Editing a minibinder against a tripartite tricarboxylate transporter substrate-binding protein

The target was a tripartite tricarboxylate transporter substrate-binding protein from Pseudomonadota.

Target sequence: MKTLLSAAAAAILSVSAAYADWAPSGPIKLQIGFKAGGGADTMARLIAEDIQAEYGWTLLPENVTGAGGGVMARSVKDSAADGLTIGVGITDTFAYGVLAARDPGYATSDFEYLSTLAGTQMGIVAKSDRGWKNMSDVIAAAKAGEEISFGAMTPRLADGSYYIGKVNGVEFNIVSSYKGGKAVLNAVNASDVDIGWVAGPQKSGVSAGDLLNLANGEDKPLRVSPDAQTLAEIGVDFFFGATFVAIAPAGLPDDARLALSDAISTVVQKDGTKSNAFISKALTIKVMTGDEARSYVEGELADAEALLNATVE

Starting binder sequence: MKEEILKELDKIYDEHSDDFDDFGIYVIDLFDKYAKNGKITEEEAKEIFKEAGLEPLYKLFINKLKK

In silico complex, binder last:
Amino acid sequence: MKTLLSAAAAAILSVSAAYADWAPSGPIKLQIGFKAGGGADTMARLIAEDIQAEYGWTLLPENVTGAGGGVMARSVKDSAADGLTIGVGITDTFAYGVLAARDPGYATSDFEYLSTLAGTQMGIVAKSDRGWKNMSDVIAAAKAGEEISFGAMTPRLADGSYYIGKVNGVEFNIVSSYKGGKAVLNAVNASDVDIGWVAGPQKSGVSAGDLLNLANGEDKPLRVSPDAQTLAEIGVDFFFGATFVAIAPAGLPDDARLALSDAISTVVQKDGTKSNAFISKALTIKVMTGDEARSYVEGELADAEALLNATVE
Amino acid sequence: MKEEILKELDKIYDEHSDDFDDFGIYVIDLFDKYAKNGKITEEEAKEIFKEAGLEPLYKLFINKLKK
């Protein structure tokens, strides 16, 4: 009874809130931390179109690239906290990126985390004909003296490869020059590396039986490998998937923060929107707002600190 | 042509979905292949981008063709 009334009231309030509460006084700059035409850019621009259609708000996309999203982060940090500048990037920029950079020019606390948007399907991948069932088999092979090469497409993932080895008493030959998960996947398929981090492109090869997710790098089961070994089962209490997020400068008035957070999270989750359709096909819907979003990024910062401390040794 | 392009687009989603920077390069190259071969017009491409829910990439595609 209360749940049905709450759902009906929420639907009515949602519509009323969009027209009665905070709305932007002019166009919103949408600063996108990645290249025009990429997956992050496409997702951000579709969110902008959906918000225009649903709320009548004009978002003006602008690509602000560099430093793994850090240039966009600095630009947003330096913008007025009035709801007229927001950014889209990945949570890594506000966690690992803060700690790994010599002088990032921003801190995790400099932002409002309006909503996460999407997540990857990160796995540690090998060709199925290697005879390994899971990452424990790879670790055992390495302990027996086999040289295992491990491909990574970011410094954070390379650090993750090192950390998995350290915790398990083995040393992987880490190859970290790859640009994107497809490049790592190509290297695995070509036997240029034995295993590698791949954040979604492996799904067809896994479904066909040509590849295996030896371990799950995400905080929830992988769609095509729901029984893949967790990193926790091999002594690693971190997750390595990418999470896309919308941000604003810290100090946003509460009404602006709530309205922006609600608009963004609503269109991403609503069946039939362009952004929902794109994310569902290309990635995975992953929405956290408010305290949950902030706690998620703060948790990633703590994890990144532990990861980087381990790699300094 | 539309169904063939949409099928190839599904492969791009499968293979490049985690590519923060370069996903659209593969999409635009796909459409450019069909446009340069005369197999689709600009208006046909616009409709296919719209049907695929990738309208933001259409502007990048058109700018490339006009070079």

All structures and binding outcomes described here were computed predictions, not measurements.

1. The first mutant carried D14E and I25D, and its predicted affinity rose above that of its parent, the starting binder. In helix 1, the longer E14 kept the hydrogen bond to target S204 and also reached K203. In helix 2, I25 had only grazed target G37, whereas D25 formed a salt bridge with target K35. Both edits brought an acidic side chain to a lysine, so either could have helped. This mutant became the parent.

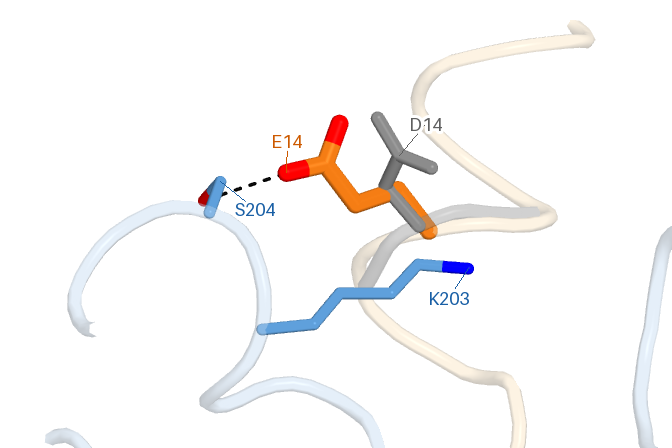
D14E beside target K203 and S204, with the old side chain in gray, the new one in orange and target residues in blue. Dashes in these pictures mark polar contacts in a single prediction; the text goes by what most predictions agree on, which may be fewer bonds.

2. With Y13M, F20Y and L60F, predicted affinity fell, and the parent was kept. M13 held target F278 and K281 but lost A282, while F60 added target G37. In the loop after helix 1, Y20 gained target F34 and I90 but gave up M43, A282 and L283. Its hydroxyl may have suited these nonpolar surroundings poorly, although that effect was not isolated.

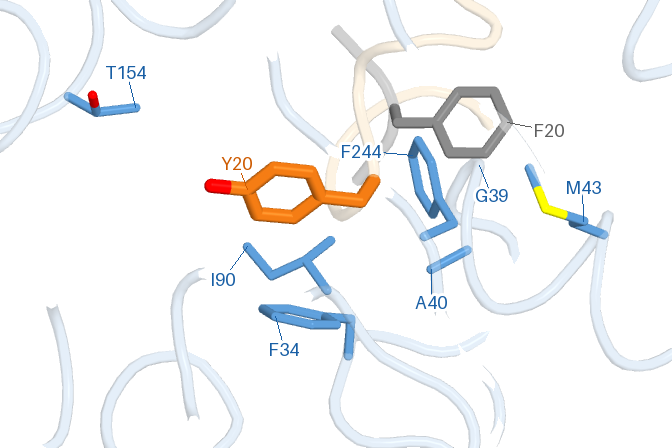
F20Y among target residues including F34, M43, I90 and F244.

3. The mutant combining L54V and L57S was far inferior by the score and was discarded. In the parent, these helix 4 leucines lay against target F278 and G37, respectively. The mutant could not be placed reliably, so its contacts were unknown. Shortening both side chains plausibly removed nonpolar surface that seated the helix.

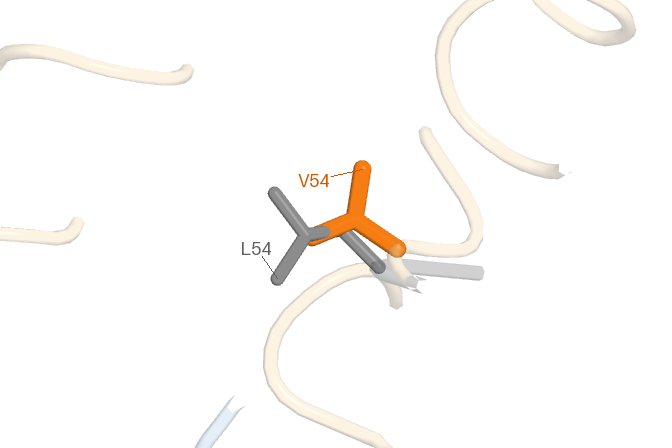
L54V, with the old binder laid onto the new pose and no target residue near enough to draw.

4. F20L with L54F made predicted affinity fall sharply, and neither edit was kept. F20 had nestled among target A40, M43, F244 and L283, and L54 had touched target F278. No dependable binding arrangement emerged. Leucine may have underfilled the first site, or phenylalanine crowded the second.

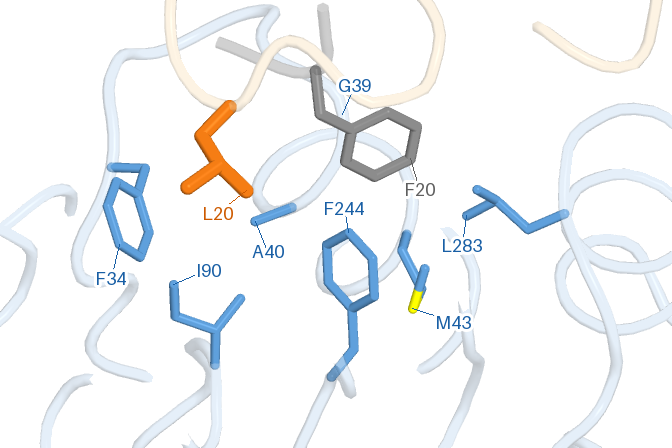
F20L near target F34, M43, I90, F244 and L283.

5. S17M, L57M and K59E gave a mutant that was superior by the score. S17 had touched only target A282, but M17 spread across F278, I279, K281, A282 and L283, a largely nonpolar patch suited to a flexible hydrophobic chain. Binder position 57 moved from target G37 to T42 and R45, while position 59 made no lasting contact in either form. The methionines were the likelier contributors, but the edits came together and the whole binder shifted. All three passed into the new parent.

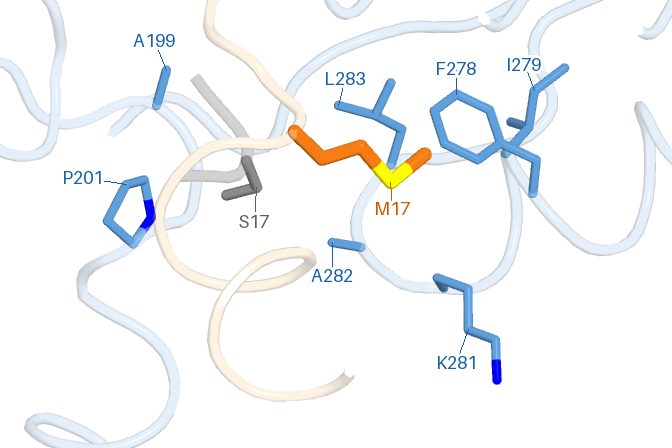
S17M with target F278, I279, K281, A282 and L283.

6. Predicted affinity fell steeply with P56H and M57K, leaving the parent in place. P56 had rested on target L46, E49 and K274, and M57 on target T42 and R45. The mutant's placement was uncertain. Lysine may have been repelled by target R45, or histidine may have fitted poorly where the compact proline had sat.

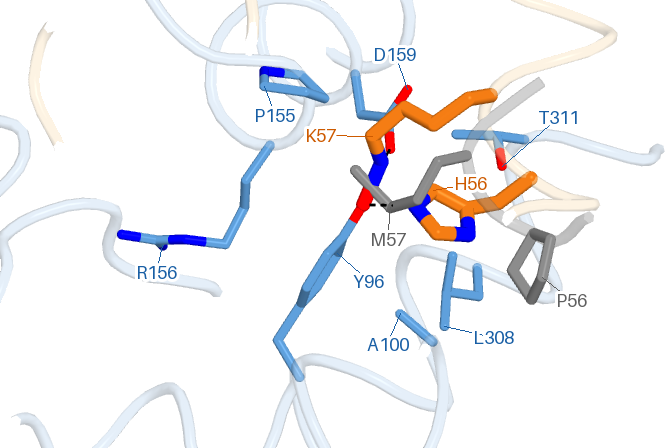
M57K and P56H, with the old binder laid onto the new pose, near target Y96, P155, R156 and D159.

7. The next mutant bore F20I, G24Y and F61W and was greatly inferior by the score. In the parent, F20 occupied a pocket of target F34, I90, A242 and F244. Target G37 both hydrogen-bonded to the backbone of binder G24 and touched binder F61. Larger rings could have obstructed this close approach, but there was no trustworthy modelled complex to confirm it. The edits were dropped.

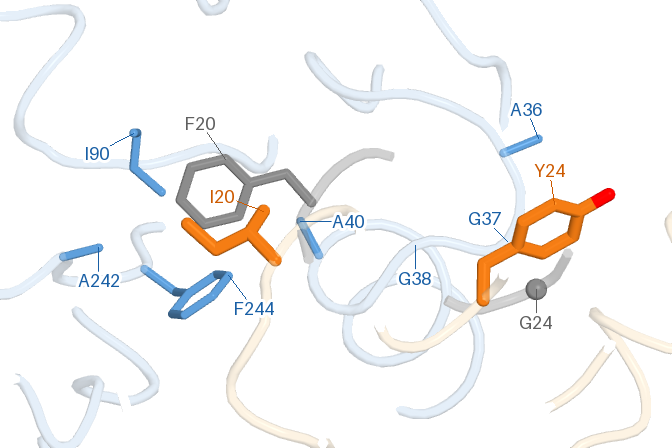
F20I and G24Y near target G37, I90, A242 and F244.

8. E14Q and D22N produced a large fall in predicted affinity and were not retained. E14 had hydrogen-bonded to target S204, whereas Q14 turned to the backbone of target K281. D22 had formed salt bridges with target K35 and K179, but N22 merely brushed K35. Since each amide was about the size of the acid it replaced, the result suggested that negative charge mattered at one or both positions.

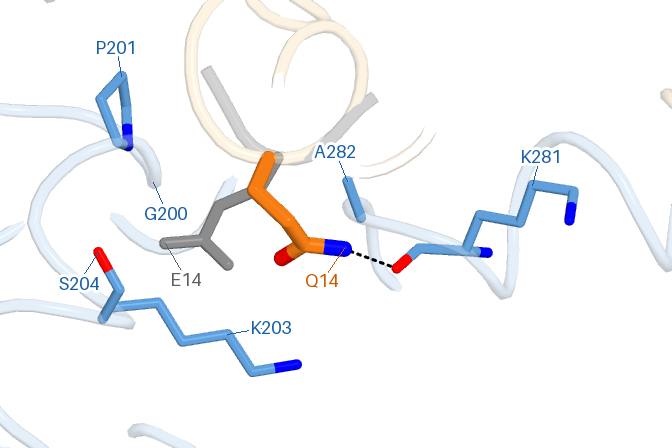
E14Q with target K203, S204, K281 and A282.

9. With M57E, L65Q and K67E, the mutant was far inferior by the score and was set aside. E57 hydrogen-bonded to target T42 but lost the methionine's packing against R45, forming no salt bridge in return. Binder F61 also left target G37. Positions 65 and 67 had no persistent target contact before or after, although editing them could have affected the binder's fold or overall charge.

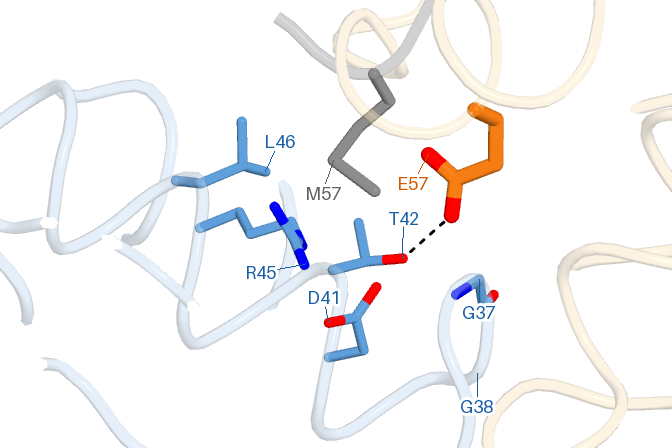
M57E beside target D41, T42, R45 and L46.

10. H16Y, M17E and F20G were made together, and predicted affinity fell far below the parent's. The binder shifted, with position 16 moving from target K182 to G39, A282 and L283. E17 left the patch around target F278 for G181, and G20 had no stable contact. Losing both hydrophobic side chains from the loop was a likely cause. The parent stood.

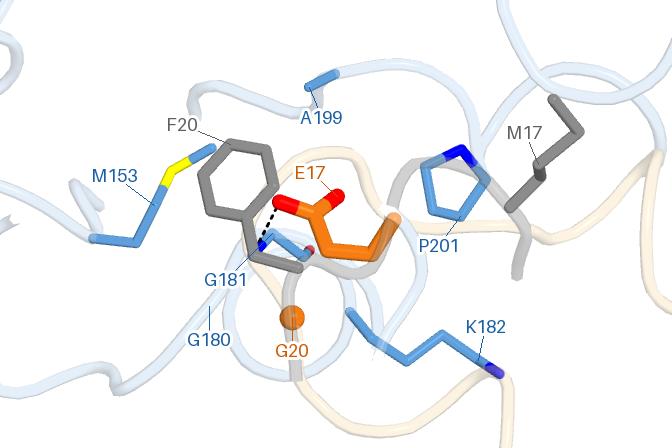
M17E and F20G, with the old binder laid onto the new pose, near target M153, G181, K182 and P201.

11. The mutant with E15K, M17E and D25W was inferior by the score and was not carried forward. K15 lost the salt bridge to target K182, and W25 lost the one to target K35. E17 again abandoned the methionine's nonpolar patch, this time making a backbone hydrogen bond to target K182. Each edit removed a plausibly favorable interaction, so none could be singled out.

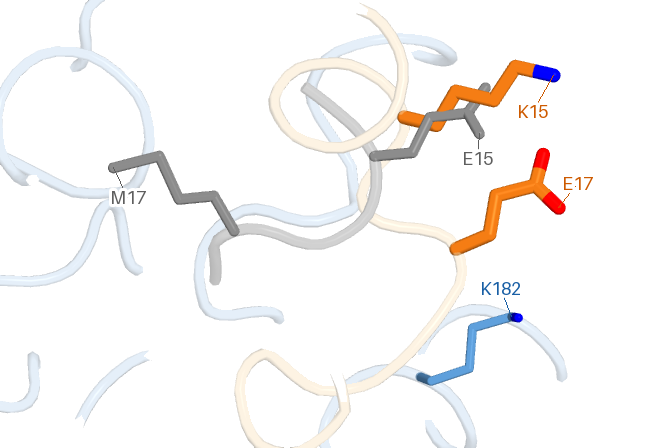
M17E and E15K, with the old binder laid onto the new pose, beside target K182.

12. After D18F, D22K and L60D, predicted affinity fell heavily, and the parent was retained. D18 had lain against target A199 and P201, and L60 against target A36 and R45. The new contacts could not be assigned with confidence. D22K put a positive charge where an acid had paired with target K35 and K179, making repulsion one reasonable explanation.

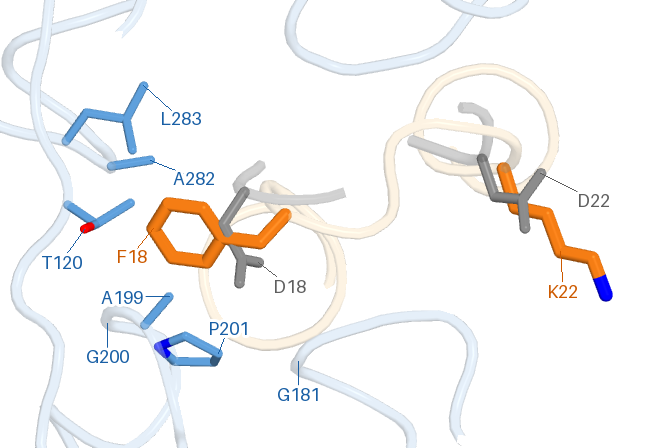
D18F and D22K near target T120, A199, P201 and L283.

13. D19K, F20D and L60F left predicted affinity essentially unchanged. D20 kept contact with target F34 and made a backbone hydrogen bond to K35, but withdrew from the rest of the pocket. Binder K19 took over the packing against target F34, I90 and F244, while its backbone bonded to G39 and A40. The lysine's long hydrocarbon stem may thus have stood in for the missing ring. F60 held target R45 but lost A36. The parent was not replaced.

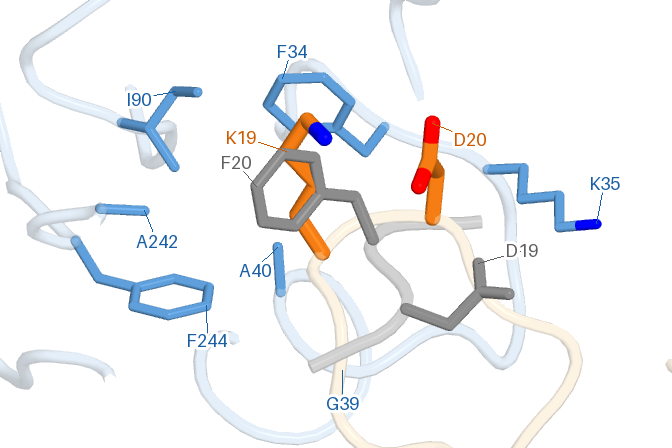
F20D and D19K among target F34, K35, G39, I90 and F244.

14. A mutant carrying F20W, F23Y and L54K proved far inferior by the score and was dropped. F20 had filled the pocket by target F244, while binder F23 and L54 had both leaned on target F278. No reliable placement was found. Added bulk at position 20 or added polarity at 23 and 54 could have disturbed these nonpolar contacts.

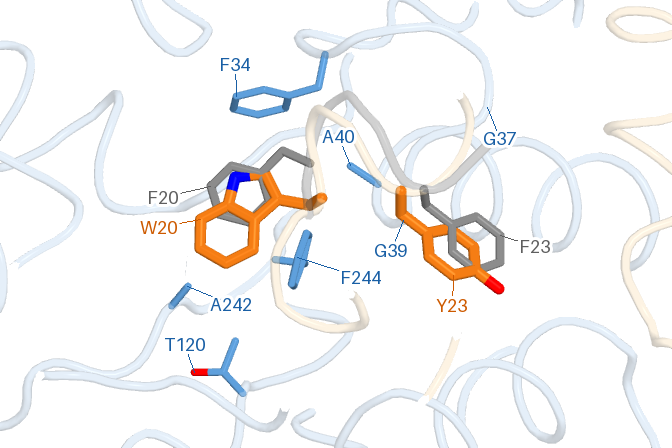
F20W and F23Y near target F34, G39, A242 and F244.

15. With D18L, L60Q and L65Q, predicted affinity fell greatly, so the parent remained. D18 had touched target A199 and P201, L60 had touched target A36 and R45, and L65 had no regular partner on the target. The mutant's binding mode was too uncertain for contacts to explain the fall. Replacing two leucines with glutamine may have unsettled helix 4.

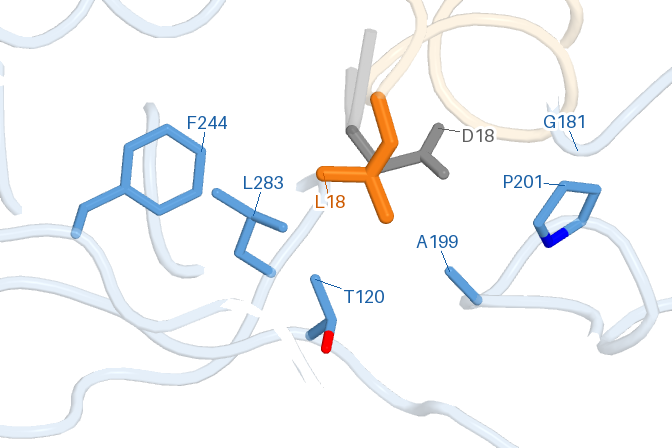
D18L near target T120, A199, P201 and F244.

16. D18L was next paired with F23L, and predicted affinity rose. L18 left target A199 and P201 for T120, M153, A242 and F244, a mostly nonpolar site that probably suited leucine better than aspartate. The smaller L23 kept target G38 but released G39 and F278. Neither edit was tested alone, but the result suggested that the preceding mutant had suffered from its glutamines, or that L18 needed L23 alongside it. This mutant became the parent.

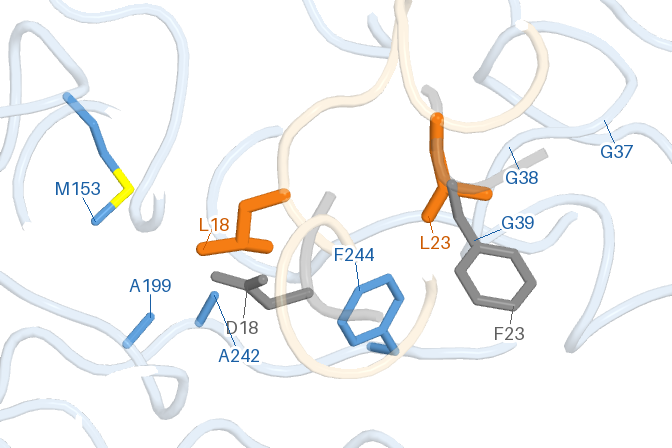
D18L and F23L with target G38, M153, A242 and F244.

17. E55H with L60F was far inferior by the score, and the parent was kept. E55 had only skimmed target K274, and H55 found no lasting partner. Binder position 60 moved from target R45 to A36 and G37. These modest changes did not readily explain so large a fall, especially as L60F had been tolerated in mutant 13.

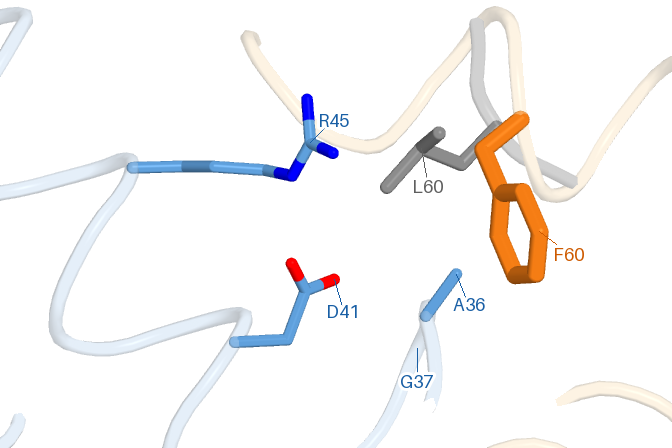
L60F beside target A36, G37, D41 and R45.

The best design overall was mutant 16, which carried D14E, S17M, D18L, F23L, I25D, L57M and K59E. It was far superior to the starting binder by the score, and its interface was predicted with confidence.

Final binder sequence: MKEEILKELDKIYEEHMLDFDDLGDYVIDLFDKYAKNGKITEEEAKEIFKEAGLEPMYELFINKLKK

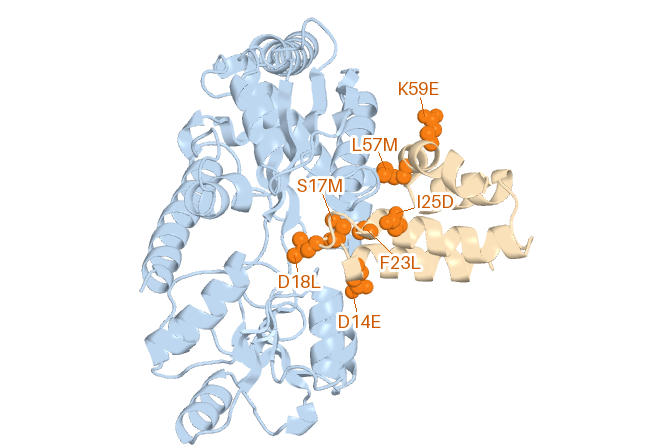
The whole final complex, with the target in pale blue, the binder in pale orange and side chains that differ from the start as orange spheres.

Against this target, the predictions favored a hydrophobic binder loop around target F244. M17 reached toward target F278, A282 and L283, L18 toward target M153 and A242, and F20 toward target F34 and I90. Further packing came from binder Y13 and L54 on target F278, P56 on target L46 and E49, and M57 and L60 on target R45. Around this core, the favored design set acids against lysines: binder D10, E14, E15 and D22 paired with target K281, K203, K182 and K179, respectively. Binder D25 was retained, although its earlier salt bridge was not among the final contacts.

The predictions disfavored mutants that neutralized or reversed the acids at binder positions 14, 15 and 22, put a charge at 17 or 57, enlarged G24, or replaced L54, P56 or L65. Replacing F20 was tolerated only when a neighboring side chain took over its pocket, and no mutant that replaced L60 improved. Because every mutant combined edits, these preferences applied more firmly to the combinations than to any single residue.